# Reading a minibinder's interface with a NUDIX protein

The starting design is a 91-residue minibinder that lays its first helix, part of its third helix and its C-terminal loop against a NUDIX domain-containing protein from Pseudomonadota. All structures and binding effects here are computed, not measured, and may be mistaken.

Target: MKYCPKCKAPITEQPIEGLKRQACSNHLCDFVFWNNPLPVVAVLIEYQEHILLARNQQWPAAMFSLITGFIECREDPLTAAVRETQEELGLKLELPSLIGIYNWPQMNQLIIAYSGKAEGELYLSAEIAEVKLIEPAKLRSWDFGVGPAVRDYLKASQATS

Starting design: QGMTKYDFLMAMSFFYENLNRLMESEEAKKLSEEEKKAIEELKEMAEEFINNIQKMSLKEAKEKYKKIEEIMDKHPKLKKLKEYSQFEKDQ

Backbone model:
């Protein structure tokens, strides 16, 4: 960031609250680029006794993941999980349960992950290329992005069976 | 119309996990010295990509991703590094 979005003065690196941060050089302007993580929801969807994974348009063939989306202004994370499931898949997410909250520093995202049963008939948004229904015993976790949420979901499922 | 930086990071992160799994597997014993050198180069490139993606332009990300594919394509045994292991495949 080169110029302040509030007053157009140059941005400089300054000591603020124990860190060097990008902030407006105009001493009459209080703009600081905090670079807070962006909040997103991720939804691990149980559909027809399977786990539903999705591949977005433009993703490599066979690359699948959870449904994700940004939380909107004035929107609760649980509401966002329900909304994203409906918008992307046409499904009603029932009784969502929090899996956990995960940092993805490489994308500067804070991931709030839910699981839940989805009901209804699939209707894919233009953003979704395909879905795959996975037997729970065949689901595998991974170590980045939403992967840790999949791992925690699998651990919890084994503990209750 | 193309992959975003998010999409490149996803694909590269799976690729990096596959590199690490390969080097920890019994198959690593069957790799030539040329293949081992290629894997070490790919590992460094993937780490740099993953850790710096936020600072890259989309054009930069595309170019670096393509270079990794070129190195992989020179070594047929490495094509499995492009697999995505979110679930067990049916036999």
């Amino acid at each position: 960031m080169k110029y302040c979005p509030k007053c157009k003065a140059p941005i400089t690196e300054q000591p603020i609250e124990g860190l060097k941060r990008q902030a407006c050089s105009n001493h009459l302007c209080d703009f600081v680029f905090w670079n807070n993580p962006l909040p997103v929801v991720a939804v691990l969807i149980e559909y027809q006794e399977h786990i539903l994974l999705a591949r977005n348009q433009q993703w490599p063939a066979a690359m699948f993941s959870l449904i994700t989306g940004f939380i909107e202004c004035r929107e609760d994370p649980l509401t966002a999980a329900v909304r994203e499931t409906q918008e992307e898949l046409g499904l009603k997410l029932e009784l969502p349960s929090l899996i956990g909250i995960y940092n993805w520093p490489q994308m500067n995202q804070l991931i709030i992950a839910y699981s839940g049963k989805a009901e209804g008939e699939l209707y894919l948004s233009a953003e979704i290329a395909e879905v795959k229904l996975i037997e729970p015993a065949k689901l595998r976790s991974w170590d980045f992005g939403v992967g840790p949420a999949v791992r925690d979901y699998l651990k919890a499922s084994q503990a209750t069976s | 119309q193309g992959m975003t930086k998010y999409d490149f990071l996803m694909a590269m992160s799976f690729f990096y996990e596959n590199l690490n799994r390969l080097m920890e597997s019994e198959e690593a014993k069957k790799l030539s010295e040329e293949e081992k050198k290629a894997i070490e180069e790919l590992k460094e490139m993937a780490e740099e990509f993953i850790n710096n993606i936020q600072k890259m332009s989309l054009k930069e990300a595309k170019e670096k991703y393509k270079k990794i594919e070129e190195i992989m394509d020179k070594h047929p045994k490495l094509k499995k590094l492009k697999e995505y292991s979110q679930f067990e495949k049916d036999q």

The binder's first helix covers the target's W59, M63, W104, M107, W142 and F144. Its third helix meets target Q106, and its tail runs past target F64, I134, K138 and R140.

## 1. F87V

Q: In the binder's tail, F87 rests against target F64, K132 and I134. What does a smaller valine do?

A: The mutant is predicted to bind more tightly, and F87V is kept. V87 retains target F64 and I134, adds L53 and W142, and forms a backbone hydrogen bond with R140. The compact side chain probably lets the tail settle into this hydrophobic patch.

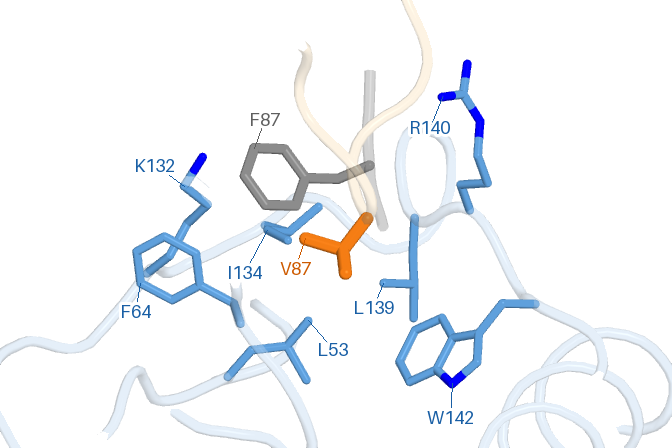
F87V beside target L53, F64, I134 and W142, with the old side chain gray, the new one orange and target residues blue. Here and below, any dashes link polar atoms that lie close in one sampled model; the description keeps to bonds found in a majority of the models.

## 2. L19M

Q: Binder L19, in the first helix, has no lasting target contact. Does methionine matter here?

A: Predicted binding is reduced, so leucine stays. M19 makes no lasting contact either, although the tail loses its hold on target K132 and some packing against F64. Nothing at position 19 directly explains this.

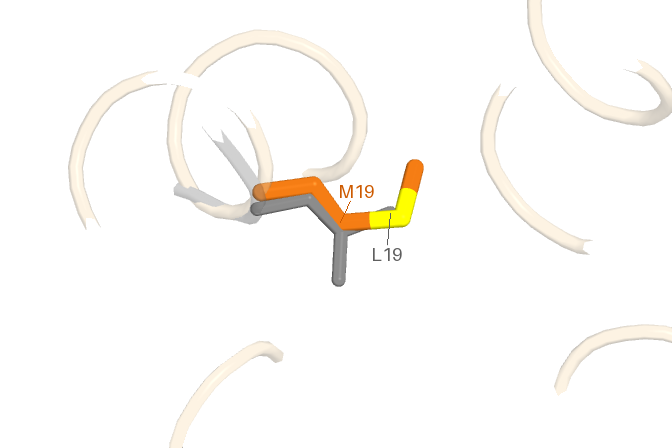
L19M, with no target residue near enough to draw.

## 3. G2K

Q: Near the binder's N-terminus, G2 only grazes target Q58. What happens with lysine?

A: Predicted binding is unchanged, and glycine remains. K2 also just brushes Q58, apparently finding no partner for its charge.

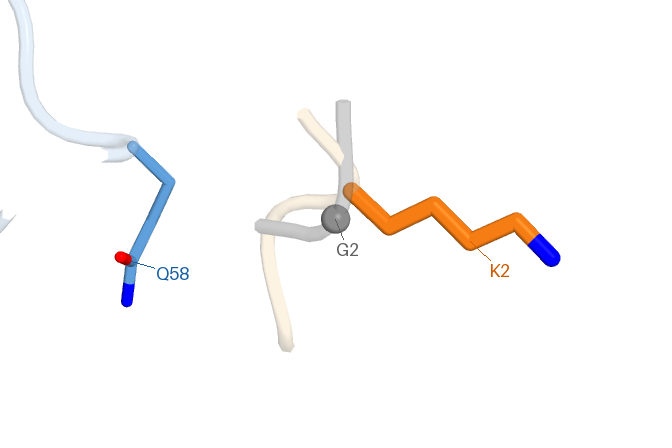
G2K near target Q58.

## 4. K89L

Q: Binder K89, in the tail, lies against target K138 and shares a backbone hydrogen bond with it. How does leucine compare?

A: It comes out level in the prediction and is not kept. L89 preserves those contacts and also touches target R140. The backbone bond, which leucine can make equally well, may matter most.

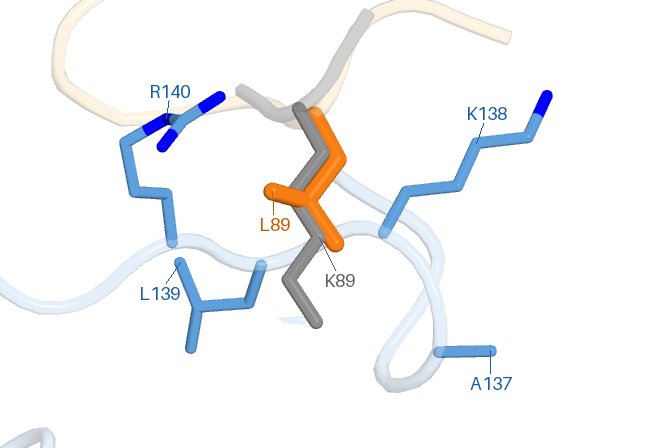
K89L beside target K138 and R140.

## 5. K89M

Q: What if K89, with the same grip on target K138, becomes a flexible, uncharged methionine?

A: Predicted binding holds steady, so lysine stays. M89 keeps the backbone bond and touches target K138 and R140, again suggesting that the charge is dispensable.

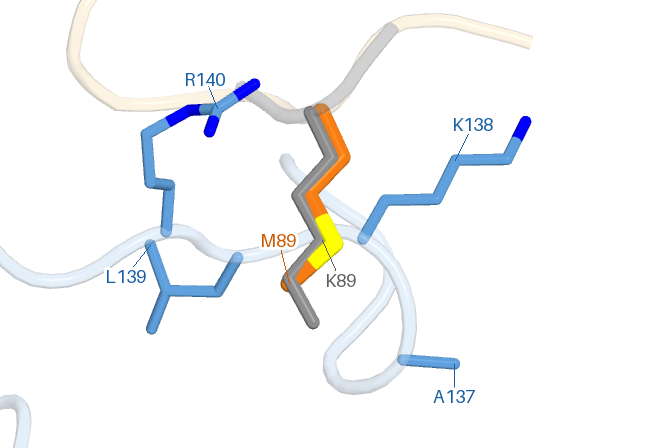
K89M beside target K138 and R140.

## 6. E88D

Q: Binder E88, in the tail, forms a salt bridge with target K132 and touches I134. What does the shorter aspartate do?

A: The substitution is expected to hurt and is dropped. D88 loses both partners and only skims target K138 and R140. Neighbouring V87 also loses target L53, F64 and its backbone bond to R140, so the cost may lie in an unsettled tail.

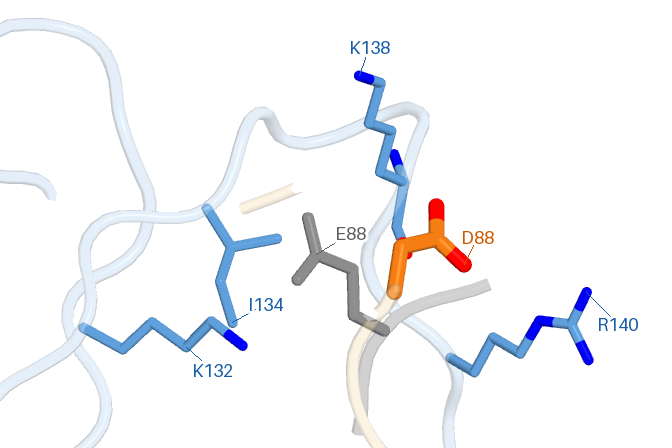
E88D among target K132, I134, K138 and R140.

## 7. F15Y

Q: F15, in the binder's first helix, has no steady contact with the target. What comes of adding a hydroxyl group?

A: Predicted binding is stronger, and F15Y joins F87V in the best design so far. Y15 meets target P60, as binder A11 now does, while binder Y6 and M10 pick up target W59. Aromatic rings pack well against proline, and the helix may sit more snugly along this loop.

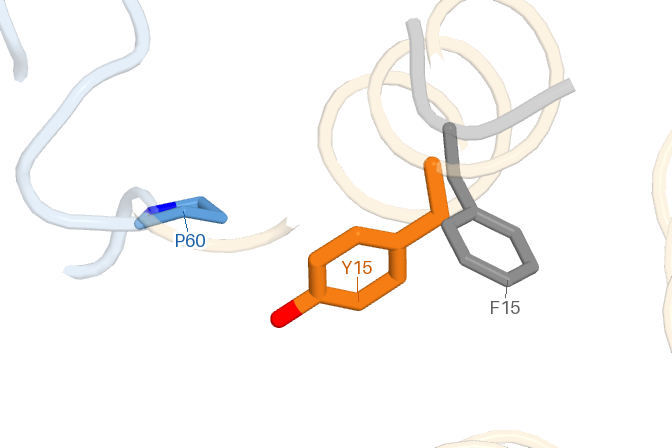
F15Y beside target P60.

## 8. Y6I

Q: Binder Y6, in the first helix, leans on target W59 and W104. How does isoleucine fare?

A: The prediction shows no real difference, and tyrosine stays. I6 keeps target W104 and trades W59 for M107, plausibly an even exchange of hydrophobic contact.

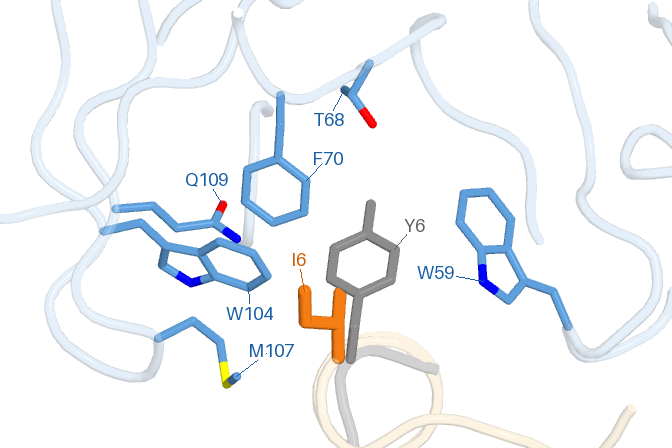
Y6I among target W59, W104 and M107.

## 9. D90N

Q: Near the binder's C-terminus, D90 hardly reaches target R140. Does removing its charge matter?

A: Predicted binding stays about the same, so aspartate remains. N90 has no steady partner, and there was probably little interaction to lose.

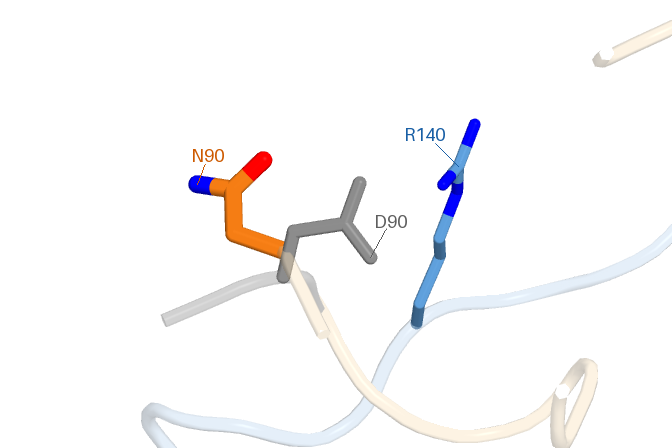
D90N near target R140.

## 10. Q86N

Q: In the tail, binder Q86 touches target M63, W142 and F144 and hydrogen-bonds to the backbone of F64. What does a shorter amide do?

A: This mutant comes out ahead in the prediction, and Q86N is carried forward. N86 gives up the aromatic contacts, keeps M63 and the F64 bond, and adds a hydrogen bond from its backbone to target R140. Binder E17 also gains a salt bridge with R140. The shorter side chain may draw the tail closer.

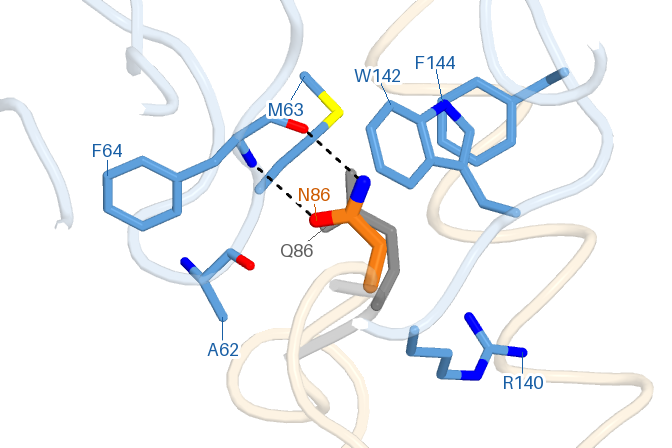
Q86N among target M63, F64, R140, W142 and F144.

## 11. Y6I

Q: With N86 in place, binder Y6 still rests on target W59 and W104. What does isoleucine do in this setting?

A: Predicted binding is again unchanged, and Y6 stays. I6 touches target W104 and M107 as before, so an aromatic ring seems optional here.

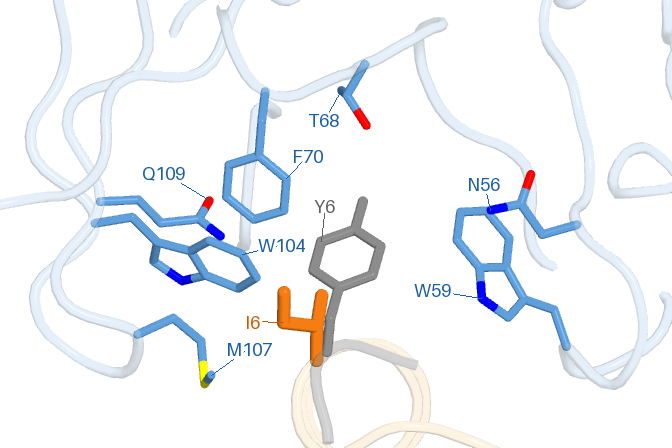
Y6I among target W59, W104 and M107.

## 12. V87I

Q: Binder V87 nestles against target L53, F64, I134 and W142, with a backbone bond to R140. What does one more carbon bring?

A: The mutant ties in the prediction, and valine remains. I87 swaps target I134 for K132 and L139 and keeps the rest. The patch seems to suit either branched side chain better than phenylalanine.

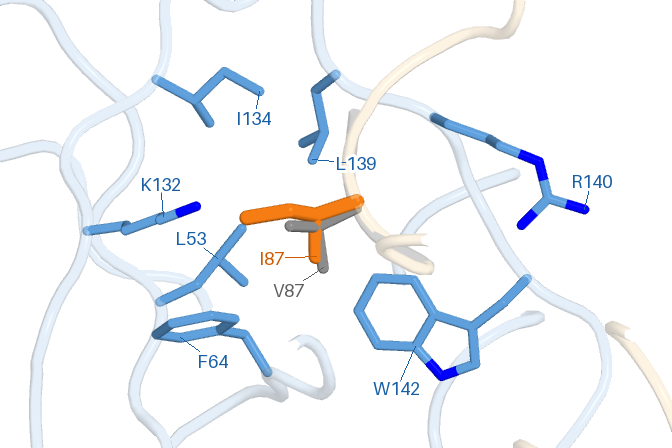
V87I among target L53, F64, I134, L139 and W142.

## 13. K89R

Q: Binder K89 now lies along target K138, L139 and R140, hydrogen-bonding to the backbones of A137 and K138. How does arginine compare?

A: It is expected neither to help nor to hurt, and is not adopted. R89 bonds to the backbone of target L139 instead of A137. Like leucine and methionine, it preserves the backbone bond with K138, probably the main job here.

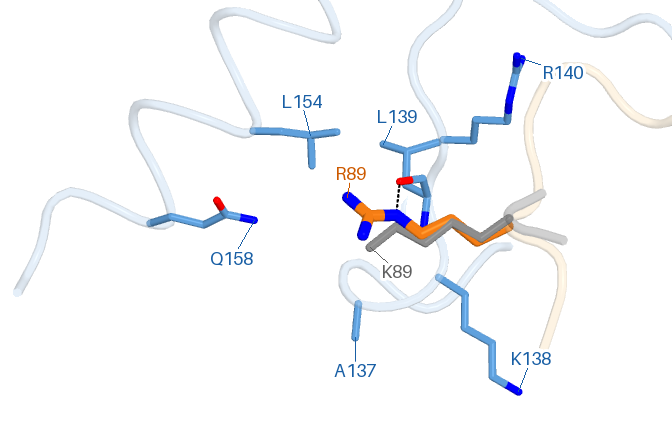
K89R beside target A137, K138, L139 and R140.

## 14. I50S

Q: In the binder's third helix, I50 presses against target Q106. What happens with a small, polar serine?

A: The mutant is predicted to bind far more weakly, so isoleucine stays. S50 scarcely reaches Q106 and the binder shifts on the target: Y6 loses target W59 and W104, and D7 loses its packing on W59. Isoleucine's bulk may brace the helices in position.

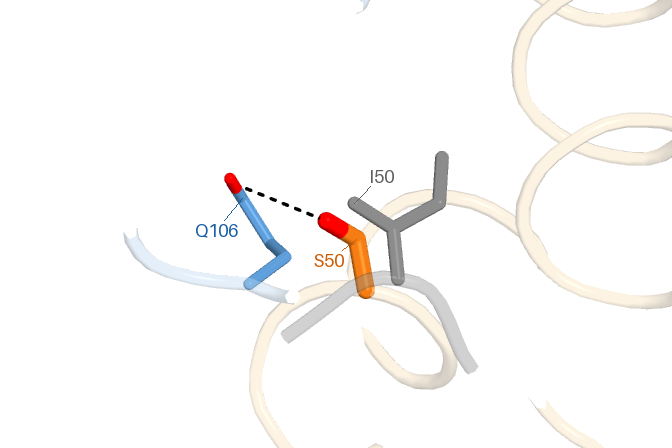
I50S near target Q106.

## 15. E88I

Q: Binder E88 still forms its salt bridge with target K132. What does an uncharged isoleucine do?

A: Predicted binding is essentially unchanged, and glutamate remains. I88 packs against K132 instead. The salt bridge therefore looks replaceable, and aspartate's trouble may have been failing to stay in touch with K132 at all.

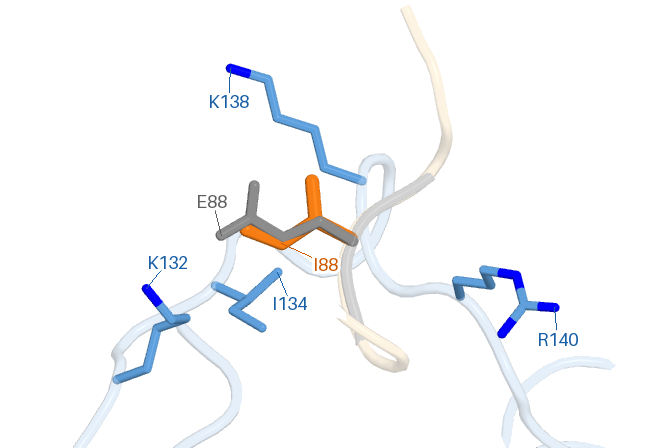
E88I among target K132, I134, K138 and R140.

## 16. N86P

Q: Binder N86 touches target M63 and hydrogen-bonds with F64 and R140. How does proline fare?

A: It comes out behind in the prediction and is discarded. P86 loses those contacts and only brushes target R140 and S141, while binder E17 loses its salt bridge to R140. Proline cannot donate a hydrogen bond and stiffens the backbone, which probably disrupts the tail's fit.

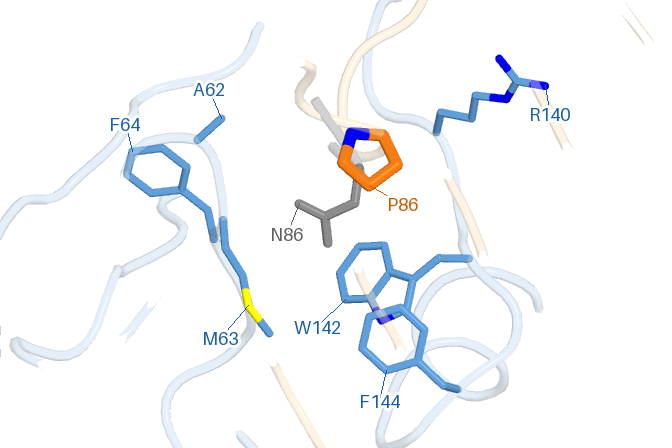
N86P among target M63, F64 and R140.

## What this target wants

The best design overall carries F15Y, Q86N and F87V. It is predicted to bind far more tightly than the start, with a confidently modelled interface.

Final design: QGMTKYDFLMAMSFYYENLNRLMESEEAKKLSEEEKKAIEELKEMAEEFINNIQKMSLKEAKEKYKKIEEIMDKHPKLKKLKEYSNVEKDQ

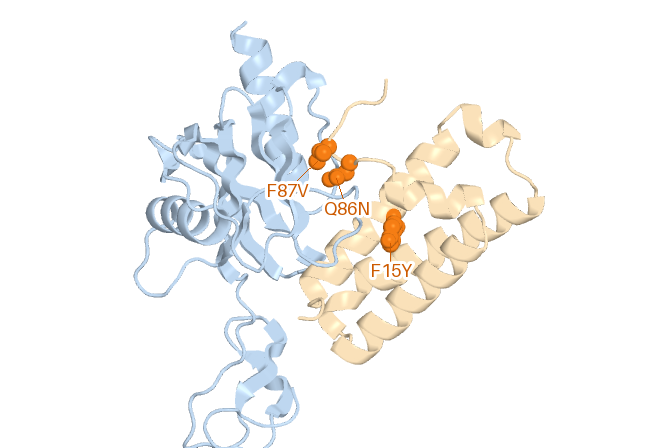
The final complex, with the target pale blue, the binder pale orange and side chains that differ from the start as orange spheres.

The predictions favor a first helix that covers the target's exposed hydrophobic residues. Binder L9, M10 and F14 do much of this in the model, and E17 pairs with target R140, though none was varied. Position 6 accepts tyrosine or isoleucine, and tyrosine is preferred to phenylalanine at 15, beside target P60. In the third helix, isoleucine at 50 appears important against target Q106.

In the tail, the predictions favor a short amide at 86 to bond with the backbone of target F64, and valine or isoleucine at 87 for the patch around target L53, F64 and W142. Position 88 can meet target K132 with glutamate or isoleucine. Position 89 tolerates varied side chains while its backbone pairs with target K138, and the substitutions tried at 2 and 90 make little difference.

Above all, the predictions argue against serine at binder position 50. They also disfavor proline at 86, bulky phenylalanine at 87, aspartate at 88 and, for less clear reasons, methionine at 19.